Mutating an antibody Fv against a halobacterial DUF192 protein

The target was a DUF192 domain-containing protein from Halobacteria: MQLVHENRPIASTVEFADSFFEQSRGLMFRRSVPDDYALVFRFDEAERRSLHMLFVPFPIDALWIVDGEVTKHARLSGWTGLGWGTADTIVELPAGAADGVEEGDSVELVE

The starting Fv, numbered sequentially along each chain, was: VH: QITLKESGPTLVKPTQTLTLTCTVSGFSLTNSDIHWIRQPPGKALEWLGVILQGDVKLYNAAFMSRLTITKDNSKNQVVLTMNNMDPVDTATYYCARSHDDSMALGYWGQGTLVTVSS VL: DIQMTQSPSSLSASVGDRVTITCKASQDIYNELAWYQQKPGKAPKLLIYDASNRATGVPDRFSGSGYGTDFTFTISSLQPEDIATYFCQQDFSVPFTFGQGTKLEIK

All structures and outcomes here came from computation, and no affinity was measured.

The first mutant, H:L52D/H:R97K/H:D100N, was computed to be strongly unfavorable (H: and L: mark the binder's heavy and light chains, and target residues have no prefix). H:L52 had rested against L82, while H:R97 and H:D100 lay near R48. The mutant could not be placed reliably, so a penalty for putting aspartate beside leucine was only one possible cause.

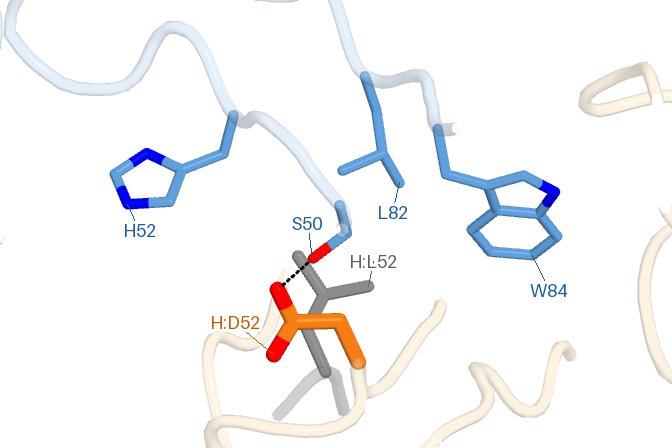
H:L52D near S50, H52, L82 and W84, with the old side chain gray, the new one orange and target residues blue. In every panel, a dashed line is a polar contact in that particular model; the discussion ignores those that don't recur across predictions.

H:S98N, in CDR-H3, made binding far more likely by the model and became the running best. The serine had hydrogen-bonded to R48, whereas the longer asparagine lay against W84. R48 also lost its links to H:D33 and H:H99, but H:Q53 now bonded to its backbone, H:D33 bonded to S50, and H:L52 met H52. The benefit may have come from this wider resettling along the target's strands.

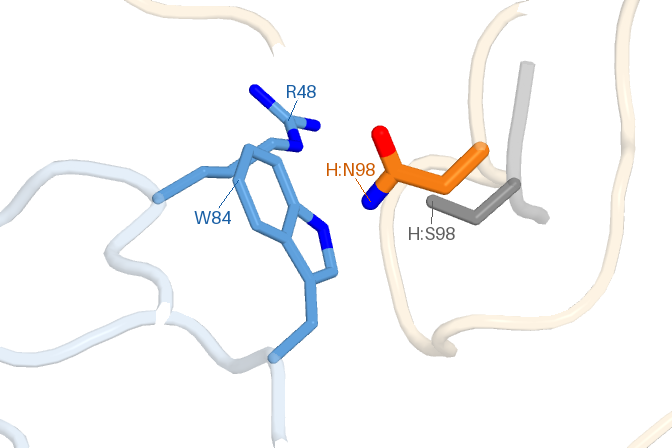
H:S98N beside R48 and W84.

On that background, H:Q53R/H:D100L/L:F92V was much less likely to bind, by the model. Arginine kept the glutamine's bond to the R48 backbone but lost its hold on R49 and S50, and leucine could not replace the salt bridge from H:D100 to R48. L:V92 gained a backbone bond to L82 but gave up the ring's contacts with R75 and S77. Any of these losses could have mattered.

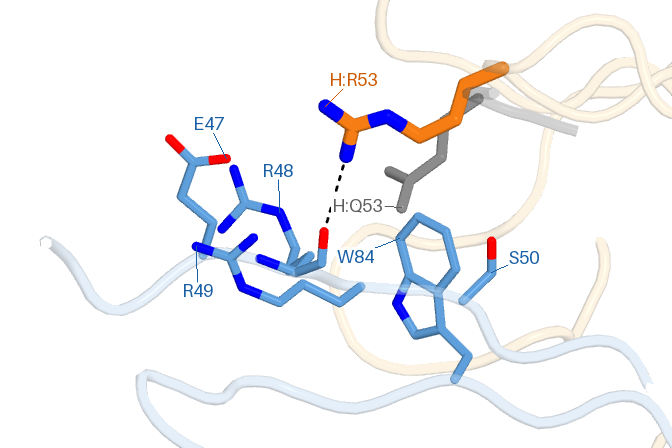
H:Q53R with E47, R48, R49, S50 and W84.

H:N98S/H:D101G/L:F92Y was computed to be unfavorable. Glycine preserved the backbone bond to K72, and tyrosine covered R75 and S77 as phenylalanine had. The restored serine bonded to R48 and W84, while H:D33 left S50 and H:L52 left H52, making the reversion the likeliest suspect.

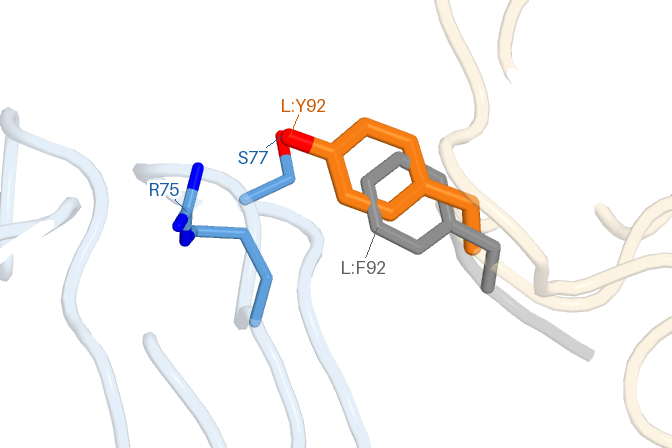
L:F92Y next to R75 and S77.

The model rated H:Q53E/H:N98D/L:D91H far less likely to bind. Both new acids formed salt bridges with R48, as did H:D33, but the bonds from H:Q53 to the R48 backbone and from the H:H99 backbone to W84 disappeared. L:H91 lost the aspartate's marginal contact with L82. Surrounding R48 with negative charge apparently did not compensate.

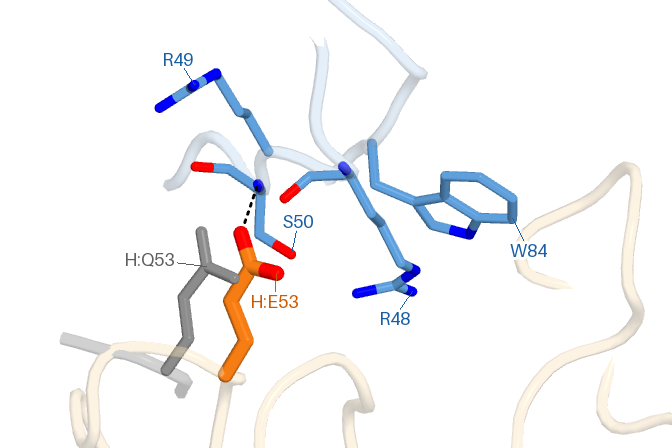
H:Q53E among R48, R49, S50 and W84.

H:S32D/H:H99R/L:Y30H was computed to be roughly neutral and was not kept. H:D32 added a salt bridge to R48 and closer contact with W84, and H:R99 retained the backbone bond to W84. L:H30 still touched R75 but lacked the tyrosine's hydrogen bond, and H:D101 released K72. Gains and losses may have cancelled.

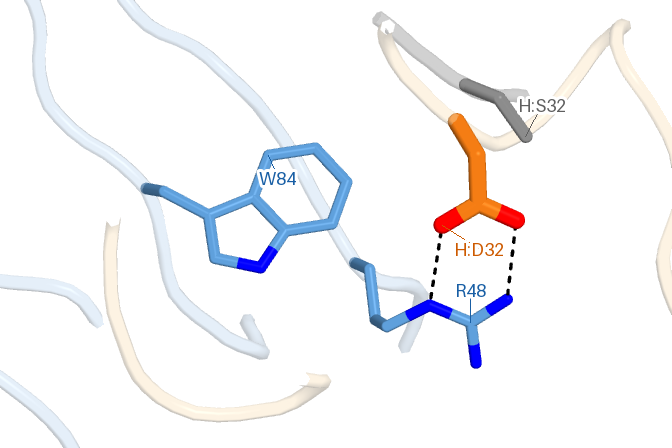
H:S32D with R48 and W84.

For H:D101F/L:D91T/L:S93R, the computed effect was very unfavorable. H:F101 lost the backbone bond to K72 and found little for its ring to touch. L:R93 leaned on T80 without the serine's hydrogen bond, and L:T91 stayed peripheral. The lost polar bonds plausibly outweighed a new salt bridge between L:E32 and K72.

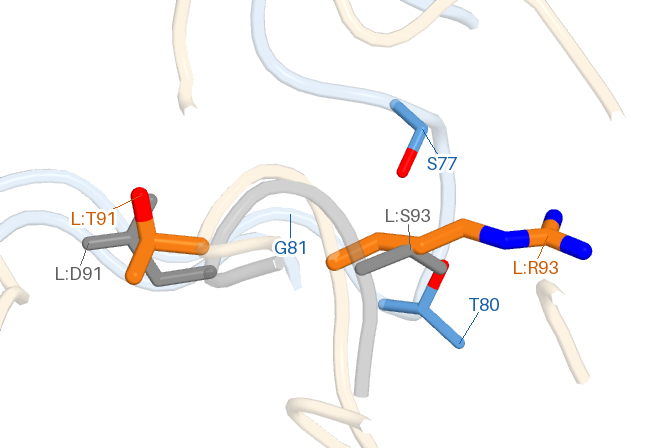
L:S93R and L:D91T near S77, T80 and G81.

H:N31Y/H:D101W/L:D50S was less likely to bind, by the model. H:Y31 only grazed E47 and W84, like the asparagine before it, and H:W101 made little contact. K72 lost both its bond to the H:D101 backbone and its salt bridge with L:D50, which probably cost more than removing that acid from beside E103 saved.

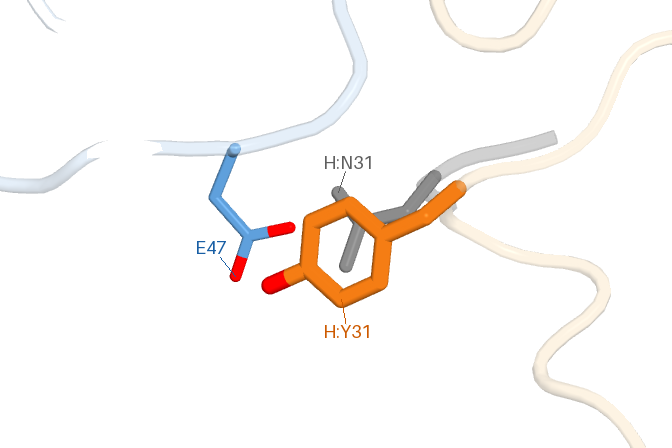
H:N31Y alongside E47.

H:L58I/H:D100Y/L:S93L came out strongly unfavorable in the computation. The original residues had supplied hydrophobic contact with L54 and L82, a salt bridge to R48, and a hydrogen bond to T80, respectively. Without a dependable structure for the mutant complex, their contributions could not be separated.

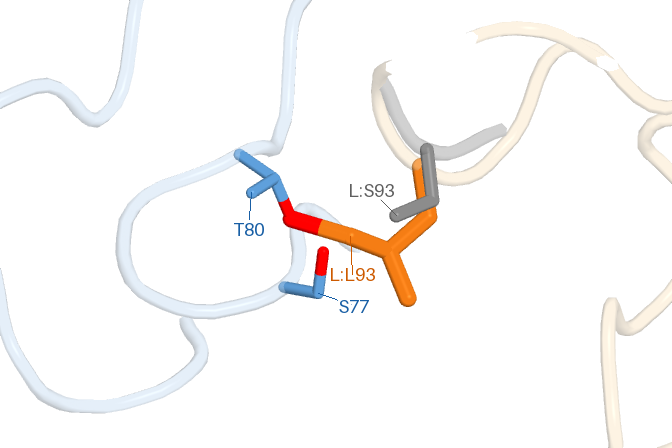
L:S93L beside S77 and T80.

With H:Q53D/H:D100E/L:S93L, modelled binding became much less likely, and the docking was uncertain. Aspartate is shorter than glutamine and lacks its hydrogen-bond donor, so it may have served the R48 to S50 strand poorly. Leucine likewise had no hydroxyl to offer T80, though neither explanation could be checked.

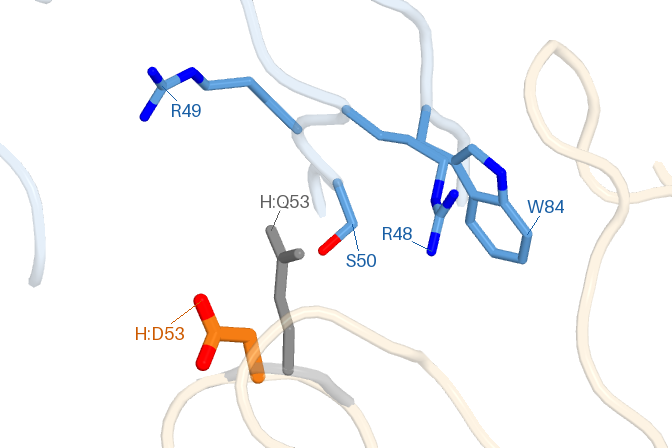
H:Q53D with R48, R49, S50 and W84.

H:D33Y/H:D100A/L:E32F was computed to be highly unfavorable, with no convincing binding mode. H:D33 had touched both S50 and W84, where a tyrosine might have been too bulky. Alanine removed the charge that paired with R48, while L:E32 had only brushed A74.

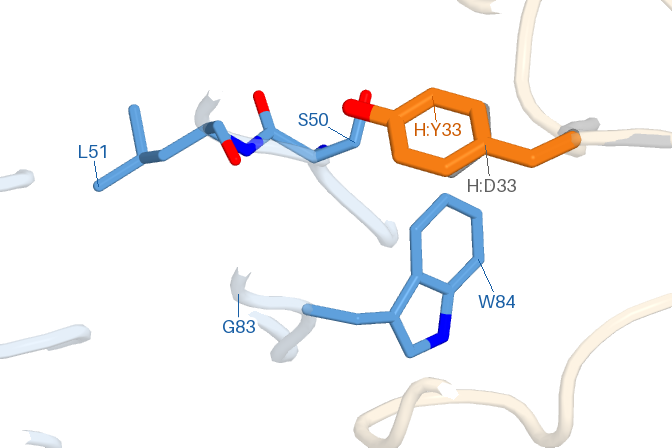
H:D33Y, overlaid on the earlier design's pose, with S50, L51, G83 and W84.

H:Q53E alone lowered the modelled likelihood of binding. Glutamate still hydrogen-bonded to S50, but the bond to the R48 backbone and the contact with R49 were gone. Because the two side chains have nearly the same shape, this suggested that the amide mattered: it can donate a hydrogen bond to a backbone carbonyl, which a carboxylate cannot.

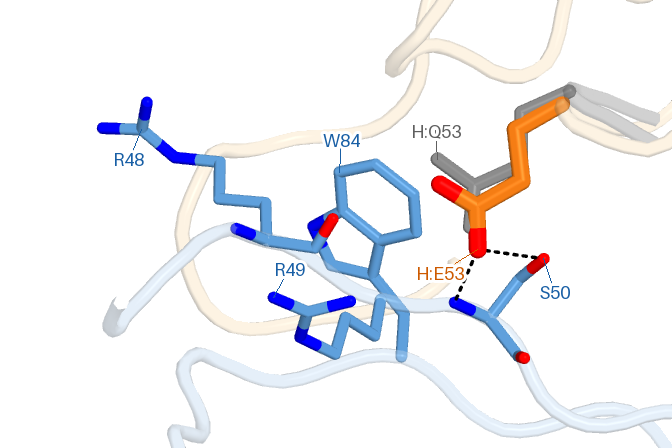
The single mutation H:Q53E near R48, R49, S50 and W84.

The computation found H:Q53I/H:D101I/H:S102M very unfavorable. The isoleucines gave up the hydrogen bonds to R48, S50 and K72, and methionine remained as loosely engaged as the serine. These hydrophobic side chains seemed to remove polar anchors without burying useful surface in return.

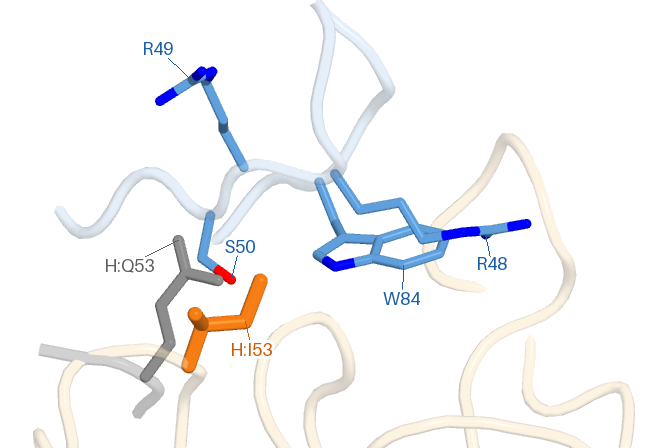
H:Q53I alongside R48, R49, S50 and W84.

By the model, H:L58E/H:N98T/L:V94L was far less likely to bind, and its position on the target was unresolved. A glutamate facing L54 and L82 was a plausible liability, as was losing the asparagine against W84. L:V94 had held T80 partly through its backbone, which leucine could in principle also do.

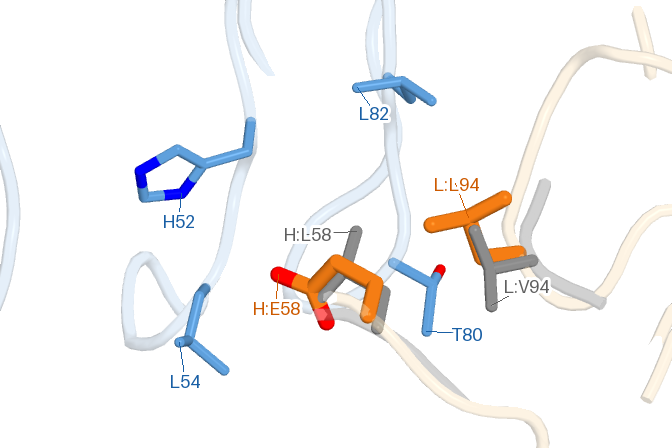
L:V94L and H:L58E with H52, L54, T80 and L82.

H:Q53L/H:M103W/L:S93Y had a large unfavorable computed effect and gave no trustworthy complex. The flexible H:M103 had fitted along L82, G83 and W84, where a rigid indole may have lacked room. The same mutant also replaced the hydrogen-bonding partners of S50 and T80, so the cause remained open.

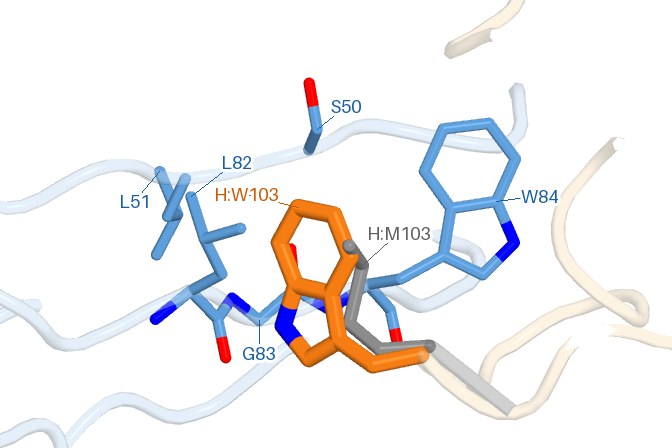
H:M103W, superposed on the earlier design's pose, with S50, L51, L82, G83 and W84.

H:M103E/L:Y30D/L:V94L was computed to be favorable, and these mutations joined H:S98N in the running best. H:E103 stayed against L82 and W84, though no longer G83, L:L94 kept the backbone bond to T80, and H:Q53 reached W84. Yet L:D30 nearly let go of R75, and H:D33, H:L58 and L:F92 lost S50, L82 and S77, respectively. The contacts did not readily explain the gain.

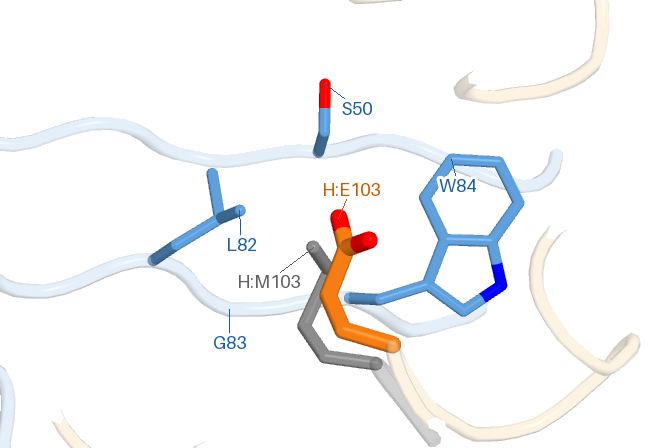
H:M103E among S50, L82, G83 and W84.

Adding H:D100Y/L:E32R/L:L94T made the Fv more likely to bind, by the model, and this became the running best. H:Y100 gave up the salt bridge but still lay against R48, as aromatic rings often do with arginine, and kept its backbone bond to W84. L:R32 hydrogen-bonded to the L82 backbone, whereas the glutamate had only skimmed A74, and L:T94 added a bond to the T80 backbone. H:D101 also formed a salt bridge with K72, while H:L58 and L:F92 regained L82 and S77. The new polar bonds probably helped, but no mutation could be credited alone, and H:D100Y had earlier appeared in a strongly unfavorable combination.

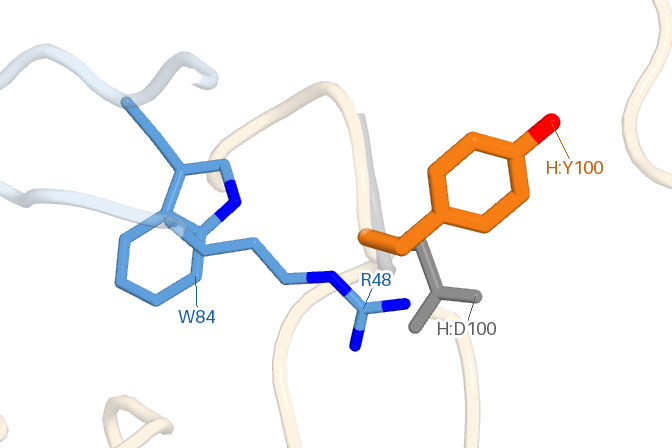
H:D100Y next to R48 and W84.

The best design overall, predicted to be far more likely to bind than the start, carried H:S98N/H:D100Y/H:M103E/L:Y30D/L:E32R/L:V94T: VH: QITLKESGPTLVKPTQTLTLTCTVSGFSLTNSDIHWIRQPPGKALEWLGVILQGDVKLYNAAFMSRLTITKDNSKNQVVLTMNNMDPVDTATYYCARNHYDSEALGYWGQGTLVTVSS VL: DIQMTQSPSSLSASVGDRVTITCKASQDIDNRLAWYQQKPGKAPKLLIYDASNRATGVPDRFSGSGYGTDFTFTISSLQPEDIATYFCQQDFSTPFTFGQGTKLEIK

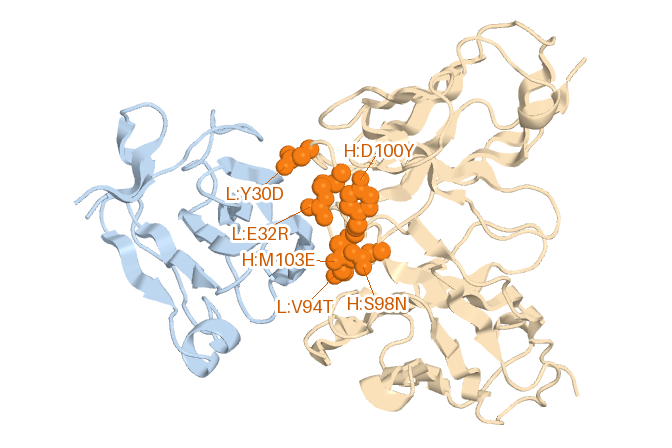
The final complex, with the target pale blue, the binder pale orange and side chains that differ from the start as orange spheres.

For this target, the predictions favored hydrogen bonds to exposed backbone around a close fit over L82 and W84. The clearest preferences were for neutral amides: H:N98 against W84, and H:Q53 along R48 to S50. Evidence from combined mutations was less direct, but supported keeping hydrophobic H:L52 and H:L58 over H52, L54 and L82, acidic H:D101 and L:D50 beside K72, and the small hydroxyl side chains of L:S93 and L:T94 at T80. In the final combination, the long L:R32 reached the L82 backbone, aromatic H:Y100 covered R48, and flexible H:E103 lay across L82 and W84.

The predictions argued against replacing H:Q53, putting acids on the leucine contacts, or introducing bulky side chains at H:D33, H:D101 or L:S93. Extra salt bridges to R48 brought no evident benefit in the combinations tried.